# Mutating a helical minibinder against an actinomycete protein

The target is a possible transcriptional regulatory protein from Actinomycetes.

Target sequence: METLLKTSEAAQILGVSRQHVVNMCDRGEMVCVHVGSHRRVPSSEVERVTSRRLTREEERSLWLHRALLSPLLTEPDTVVSAARENLRRWSGMHRRDGMAGWYFTKWQRVLNDGLDAVMHVLTSPSEDAREMRQNSPFAGILPEATRVAVLRSFKDHWDREHERAMTE

Starting design, a minibinder of 65 residues: SYEEELKAKIYRLFESLLKLRELLKNDPQGKEILKKTIRDFREKYGKSNPEEFEKIEREFNEEAQ

Folding the sequences together gives this model.
């Protein structure tokens, strides 16, 4: 049974903002149709998106962001202040295109909401969290040695998980 | 007092570790992140109040079983 959902209804099911659903549609990550002047999302598209696996790049980003949890809990003011400074610099440096500016505003809100909100975005597999991590204000916060170790561990994990695909 | 404030901070940090353990319980990275976080807590806070830190750490490890 196929239903056409409002973008707000799709967002509720996906656990993301309505703007995130609009952005996914605009980027071709989710099929949407127009009914008159309104976007509608087929229910089958919401089901597909909720069940899709992380790409290698998305999972790699998740592993890097999870590694921030240790300094975030150990030195929360230092990490949060560095993230806010990065947001300040980036908002002044980048062209004010809608997508980058939208994510920087959203990160400001998450940082203001507190550590639990930050931890959720750093660890969530949701489409919204994946997009936010692609526009993350935490660049340069992990020590390079830590970053290299995480990426090595991720590569080993990914290769083990996908080893069978190479023999077929 | 400084000592009471430090104890409260150590308890809050381990309370946050309980949240982190639940959040990461199914993640392949989770054990390493928890171990690193506890190691970093110990480096920062363990020397000034070692008995209290070790007591709280033992309680945390017992709940992990």
């Amino acid at each position: 049974m196929e239903t056409l959902l409002k973008t707000s209804e799709a967002a509720q099911i996906l656990g993301v903002s309505r703007q995130h659903v609009v952005n996914m549609c605009d980027r071709g990550e989710m099929v949407c149709v127009h009914v008159g002047s309104h976007r509608r999302v087929p229910s089958s598209e919401v089901e597909r998106v909720t069940s899709r696996r992380l790409t290698r790049e998305e999972e790699r980003s998740l592993w890097l962001h999870r590694a921030l949890l240790s300094p975030l809990l150990t030195e929360p003011d230092t990490v949060v202040s560095a993230a806010r400074e990065n947001l300040r610099r980036w908002s002044g440096m980048h062209r004010r295109d809608g997508m980058a500016g939208w994510y920087f505003t959203k990160w400001q809100r998450v940082l203001n909401d507190g550590l639990d909100a930050v931890m959720h975005v750093l660890t969530s597999p949701s489409e919204d969290a994946r997009e936010m991590r692609q526009n993350s204000p935490f660049a340069g916060i992990l020590p390079e040695a830590t970053r290299v170790a995480v990426l090595r561990s991720f590569k080993d994990h990914w290769d083990r998980e996908h080893e069978r695909a190479m023999t077929e | 007092s400084y000592e009471e404030e430090l104890k409260a901070k150590i308890y809050r940090l381990f309370e946050s570790l309980l949240k982190l353990r639940e959040l990461l319980k199914n993640d392949p990275q989770g054990k390493e992140i928890l171990k690193k976080t506890i190691r970093d807590f110990r480096e920062k806070y363990g020397k000034s109040n070692p008995e209290e830190f070790e007591k709280i750490e033992r309680e945390f490890n017992e709940e992990a079983q």

The site is mostly helical. One stretch of the target presents Trp63, Arg66, Leu69, Ser70, Leu73 and Thr74, followed by Glu75 in a loop, while another supplies Asp116, Met119 and Thr123. The binder meets this mix of hydrophobic and polar groups with helix 1, helix 2 and the loop between them.

Every structure and every verdict on binding here comes from computation rather than experiment. Each mutant is built on the running best, initially the starting design, and compared with it.

## Helix 2, the loop and their neighbours

L20D+K44R is strongly disfavored by the calculation. In the starting design, binder Leu20 on helix 1 rests against target Leu69 and Met119, while binder Lys44 on helix 2 hydrogen-bonds to the backbone of target Thr74 and forms a salt bridge with Glu75. The mutant cannot be placed reliably. Burying a carboxylate among hydrophobic side chains is a plausible cause, but the effects of the two mutations are not separated.

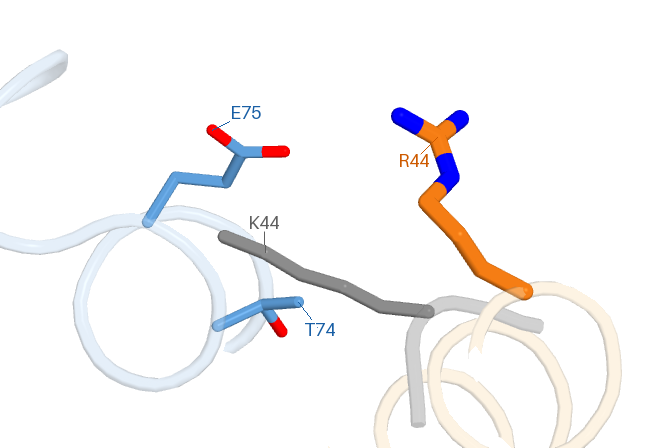
K44R, overlaid on the earlier design's pose, with the old side chain in gray, the new one in orange and target Thr74 and Glu75 in blue. In every panel, a dashed line is a polar contact in that particular model; only those that persist from model to model count as bonds in the text.

The calculation disfavors K36E+K44Q. Binder Lys36 on helix 2 originally lies against target Ser70, and glutamate reverses its charge. Glutamine at binder position 44 can still form hydrogen bonds, but not a salt bridge to target Glu75. No dependable pose emerges, and either change could be responsible.

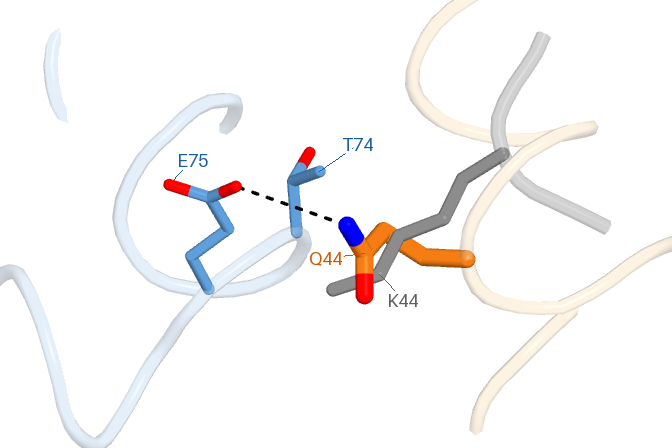
K44Q beside target Thr74 and Glu75.

P28A+F41Y comes out about level with the running best and is not kept. In the binder loop, alanine gives up the proline's contacts with target Trp63 and His157. On helix 2, tyrosine covers target Leu73 and Thr74 as phenylalanine does. Unless the changes offset each other, the proline contacts seem dispensable and the added hydroxyl tolerable.

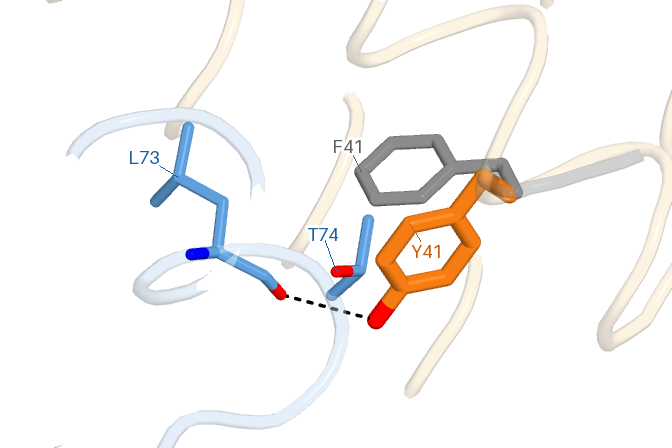
F41Y with target Leu73 and Thr74.

D27W+I33Q is disfavored. Binder loop position 27 exchanges its salt bridge to target Arg66 for packing against Trp63 and Arg66. On helix 2, binder Ile33 leans on target Arg66 and Leu69, whereas glutamine hydrogen-bonds to the backbone of Arg66 and Ala67. Binder Pro28 and Gln29 also lose contacts. The new interactions may not repay those lost, though this pair alone cannot show which mutation is costly.

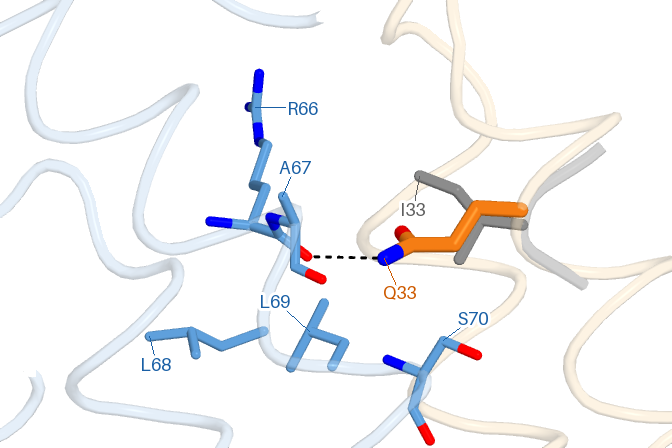
I33Q near target Arg66, Ala67 and Leu69, with the old binder overlaid on the new pose.

F41D is heavily disfavored by the calculation. It removes the binder ring that covers target Leu73 and Thr74, and the binder's placement becomes uncertain. Since tyrosine preserves that packing, the position probably needs a large ring or similar nonpolar surface, which a short, charged aspartate lacks.

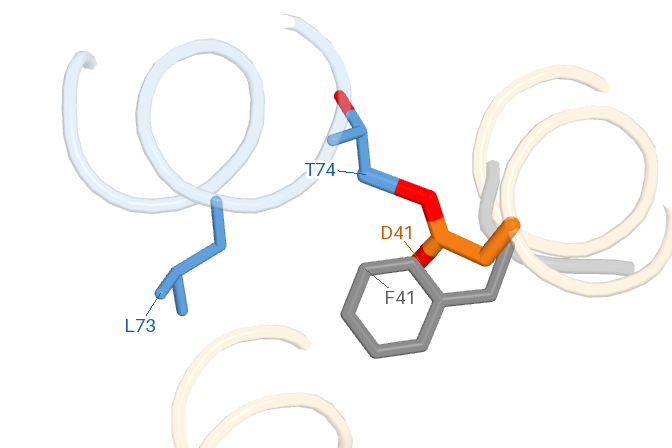
F41D with target Leu73 and Thr74.

D27W alone makes little difference to the calculation, so the starting design stays. The indole lies against target Trp63, Arg66 and Ala67, perhaps making up for the missing salt bridge, and several contacts of binder Gln29 and helix 1 rearrange. This result points to I33Q as the liability in the earlier pair.

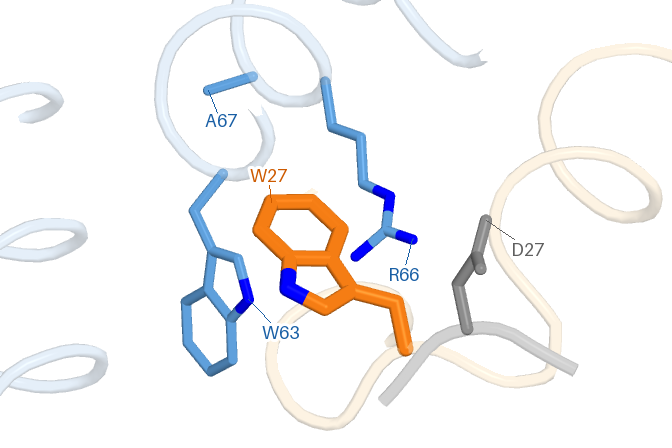
D27W among target Trp63, Arg66 and Ala67.

## Helix 1 beside target Leu73

S16F is neither favored nor disfavored, and is not carried forward. Binder Ser16 touches target Leu73, and the larger phenylalanine also reaches Leu115 and Met119. Meanwhile binder Phe41 loses its contact with target Leu73, so the ring may redistribute hydrophobic packing more than add to it.

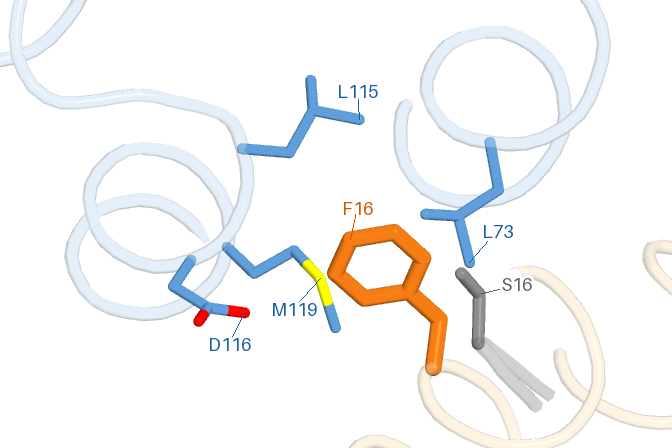
S16F with target Leu73, Leu115, Asp116 and Met119.

The calculation strongly disfavors S16Y+T37N. Both original binder residues touch target Leu73, and Thr37, on the binder's helix 2, also meets target Ser70. The mutant has no trustworthy pose to inspect. Phenylalanine is tolerated at position 16, so bulk alone is an unlikely explanation; the tyrosine hydroxyl, the loss of threonine's methyl group or the combination could be at fault.

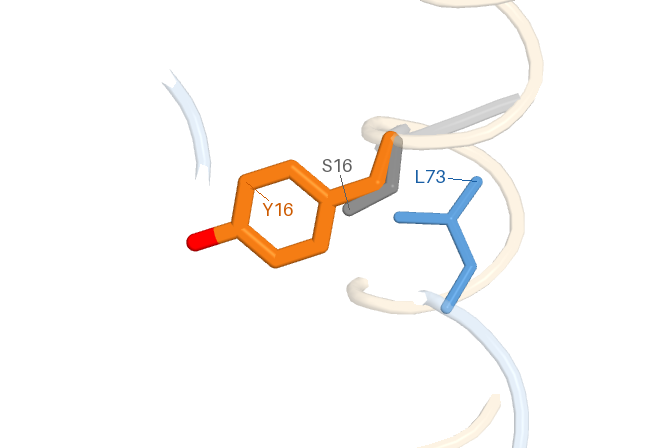
S16Y near target Leu73, with the mutant overlaid on the earlier design's pose.

## The start of helix 2

Q29R is disfavored by the calculation. Binder Gln29 nestles against target Trp63 and Arg66, hydrogen-bonding to the Trp63 backbone and to Arg66. With arginine, the binder takes a different pose that leaves the new side chain close to target Arg152, a like charge. A positive residue may be unwelcome beside target Arg66 in the original arrangement too.

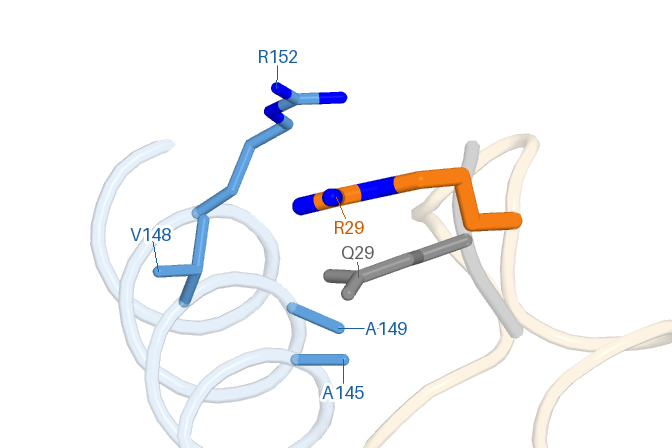
Q29R with target Ala145, Val148, Ala149 and Arg152, the old binder overlaid on the new pose.

Q29E is favored and becomes the running best. Glutamate stays against target Trp63 but lacks glutamine's hydrogen bonds, and binder Asp27 and Pro28 lose packing as well. A negative charge near target Arg66 could be helpful, yet no new salt bridge appears, and the contacts do not explain the gain.

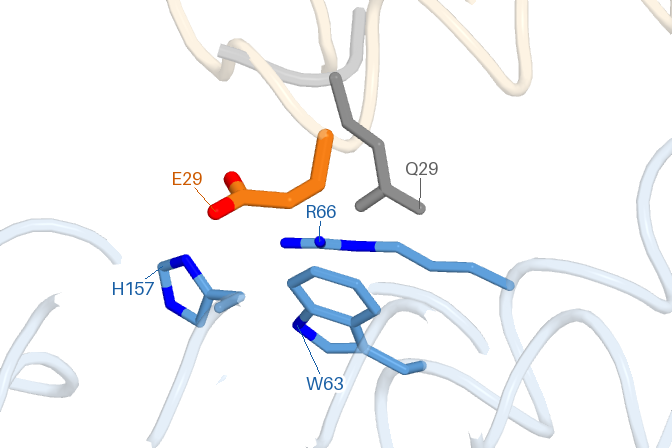
Q29E with target Trp63, Arg66 and His157, the old binder overlaid on the new pose.

The calculation is roughly indifferent to E29G, so Glu29 stays in the binder. Glycine gives up the contact with target Trp63 and only grazes Arg66, while binder Lys44 regains contact with target Thr74. If having no side chain serves about as well as glutamate, the preceding gain probably does not depend on negative charge.

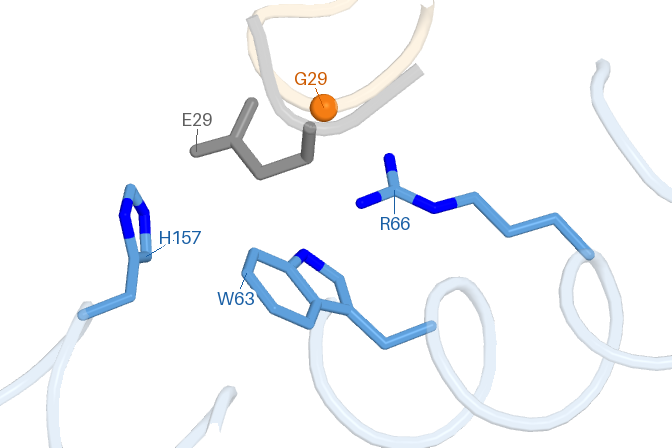
E29G near target Trp63, Arg66 and His157.

## Helix 3 and the edges of the interface

I56Q is favored by the calculation and joins Q29E in the running best. Position 56 lies on binder helix 3, where neither isoleucine nor glutamine makes a persistent contact with the target. An indirect effect on how the binder's helices sit together is possible, but the interface offers no explanation.

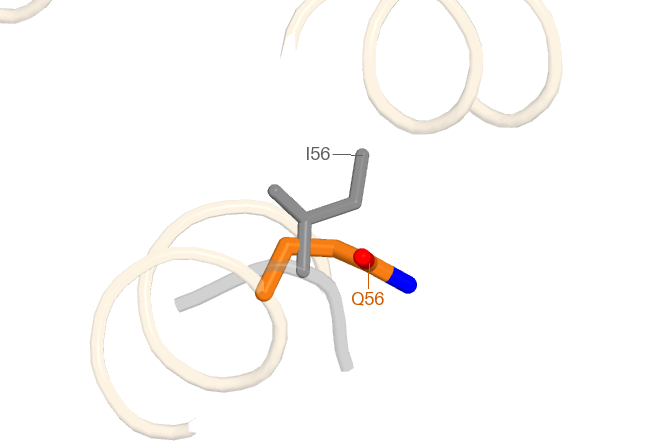
I56Q, with no target residue near enough to be drawn.

I33Q, now on its own, is disfavored. Glutamine still lies against target Arg66 but loses the isoleucine's contact with Leu69. Elsewhere, binder Ser16 leaves target Leu73 and binder Glu29 picks up target His157. Both mutants containing I33Q fare poorly, suggesting that a branched hydrocarbon suits this spot better than an amide.

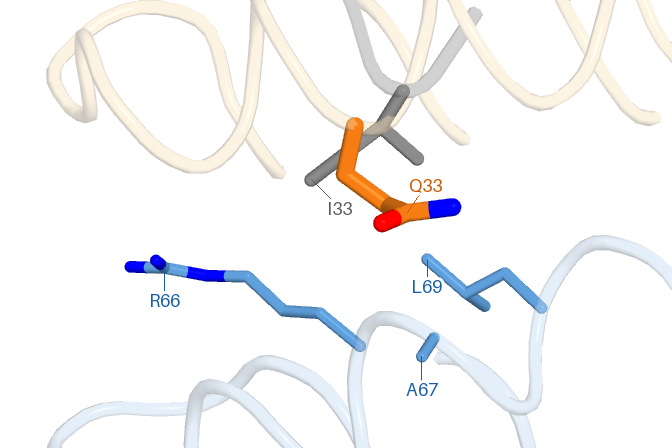
I33Q with target Arg66, Ala67 and Leu69.

K44L is disfavored by a wide margin. In the running best, binder Lys44 lies along target Glu75 and pairs with its charge. Leucine offers neither a charge nor a side-chain hydrogen-bond donor, and no reliable pose is found. The lysine probably helps anchor this end of helix 2. Whether arginine could substitute remains open, since K44R appears only alongside L20D.

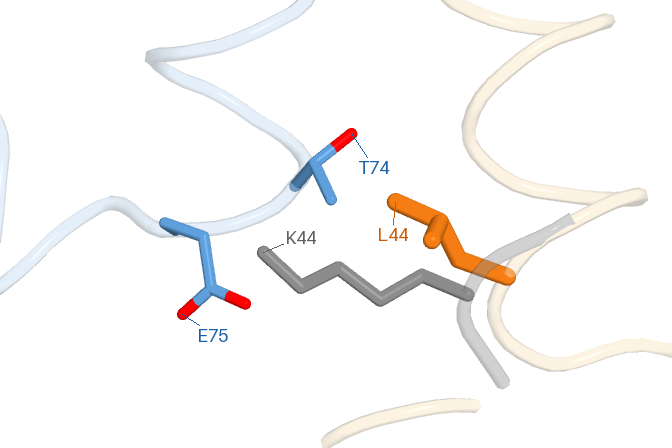
K44L beside target Thr74 and Glu75, overlaid on the earlier design's pose.

## The face of helix 1

The calculation disfavors K19R. Binder Lys19 touches target Asp116 and forms a salt bridge with it, and arginine does the same. The contacts therefore leave the result unexplained, although the broader guanidinium group may fit less comfortably. Preserving a charge pair does not guarantee the same predicted binding.

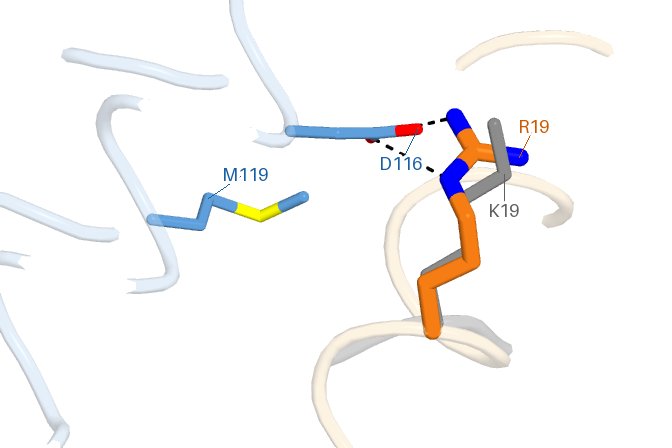
K19R with target Asp116 and Met119.

L20K+E29Y is strongly disfavored. Lysine at binder position 20 keeps contact with target Met119 but loses Leu69, while the tyrosine rests on target Trp63 and hydrogen-bonds to its backbone. The pose shifts: binder Leu23 comes away from target Met119 and His120, and binder Leu17 takes over from Ser16 against target Leu73. A charge in the hydrophobic centre is a likely problem, though the tyrosine may contribute.

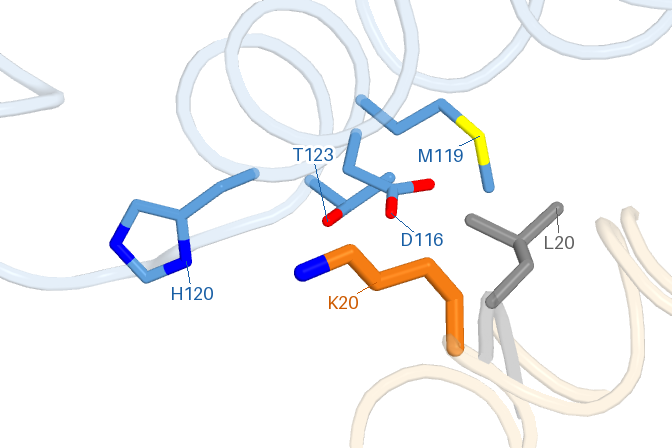
L20K with target Asp116, Met119, His120 and Thr123, the old binder overlaid on the new pose.

The calculation favors L13F+S48G, and both mutations enter the running best. Phenylalanine at binder position 13 keeps the leucine's contact with target Leu73, which binder Leu17 and Leu20 now touch as well. Position 48 on binder helix 2 has no lasting target contact before or after. Fuller hydrophobic packing around target Leu73 may explain the gain, but it could stem from the larger ring, from glycine's flexibility or from both.

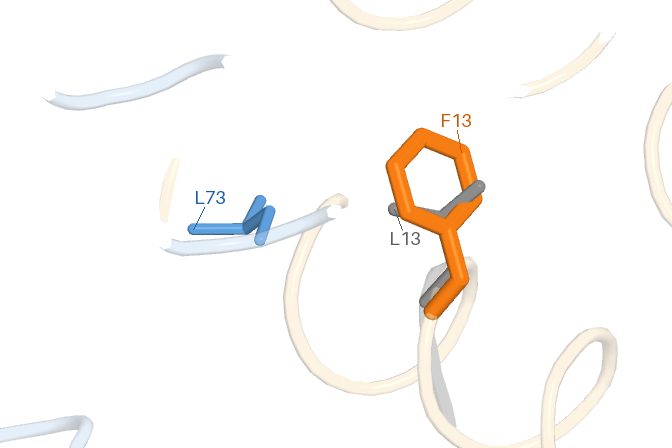
L13F beside target Leu73.

L20Y is sharply disfavored by the calculation. Binder Leu20 now spans target Leu69, Leu73 and Met119; tyrosine keeps the leucines but loses the methionine. Binder Ser16 and Leu17 also part from target Leu73, and binder Leu23 from target His120. The long, polar-tipped ring seems to disturb the seating of helix 1. Together with the aspartate and lysine mutants, this suggests a need for a nonpolar side chain of moderate size.

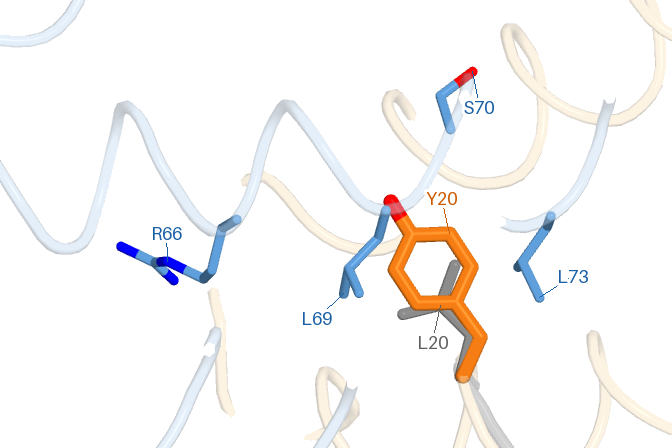
L20Y with target Arg66, Leu69, Ser70 and Leu73, the old binder overlaid on the new pose.

The calculation heavily disfavors K19Y. The salt bridge to target Asp116 disappears, and the binder adopts another pose, with the tyrosine hydrogen-bonded to target Glu2 and lying against Leu4, Pro42 and Leu69. Arginine keeps the bridge and costs less, so the charge pair plausibly helps position helix 1.

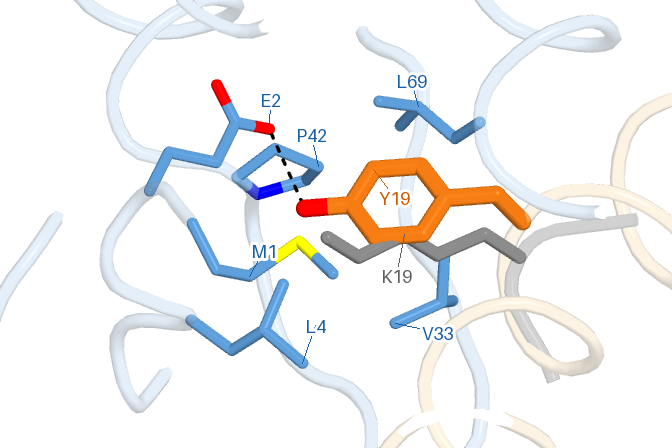
K19Y with target Glu2, Leu4, Pro42 and Leu69, the old binder overlaid on the new pose.

## The whole interface

The best design overall is L13F+Q29E+S48G+I56Q. It is strongly favored over the starting design by the calculation, and its interface is predicted with confidence.

Final sequence: SYEEELKAKIYRFFESLLKLRELLKNDPEGKEILKKTIRDFREKYGKGNPEEFEKQEREFNEEAQ

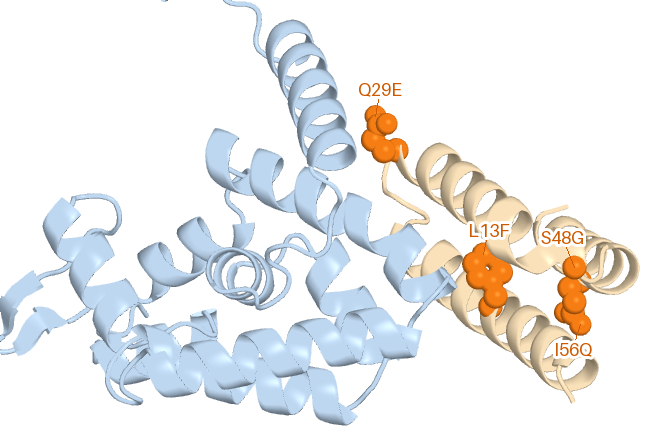
The final complex, with the target in pale blue, the binder in pale orange and the side chains that differ from the start as orange spheres.

The predictions favor a binder that covers target Leu69, Leu73 and Met119 with well-fitted nonpolar side chains. On binder helix 1, this means leucine at position 20, supported by Phe13, Leu17 and Leu23, with either serine or phenylalanine tolerated at 16. On helix 2, it means a hydrophobic residue such as isoleucine at 33 and an aromatic ring at 41, beside target Thr74.

Around that centre, the predictions favor lysines at binder positions 19 and 44, paired with target Asp116 and Glu75 respectively. The region facing target Trp63 and Arg66 is more permissive, accepting aspartate or tryptophan at binder position 27 and glutamate or glycine at 29. Away from the interface, glutamine is preferred at 56 for reasons the contacts do not reveal.

The changes to avoid, according to the calculation, are tyrosine and probably any charge at binder position 20, arginine at 29, glutamine at 33, aspartate at 41, and replacement of either salt-bridging lysine, even by arginine at 19.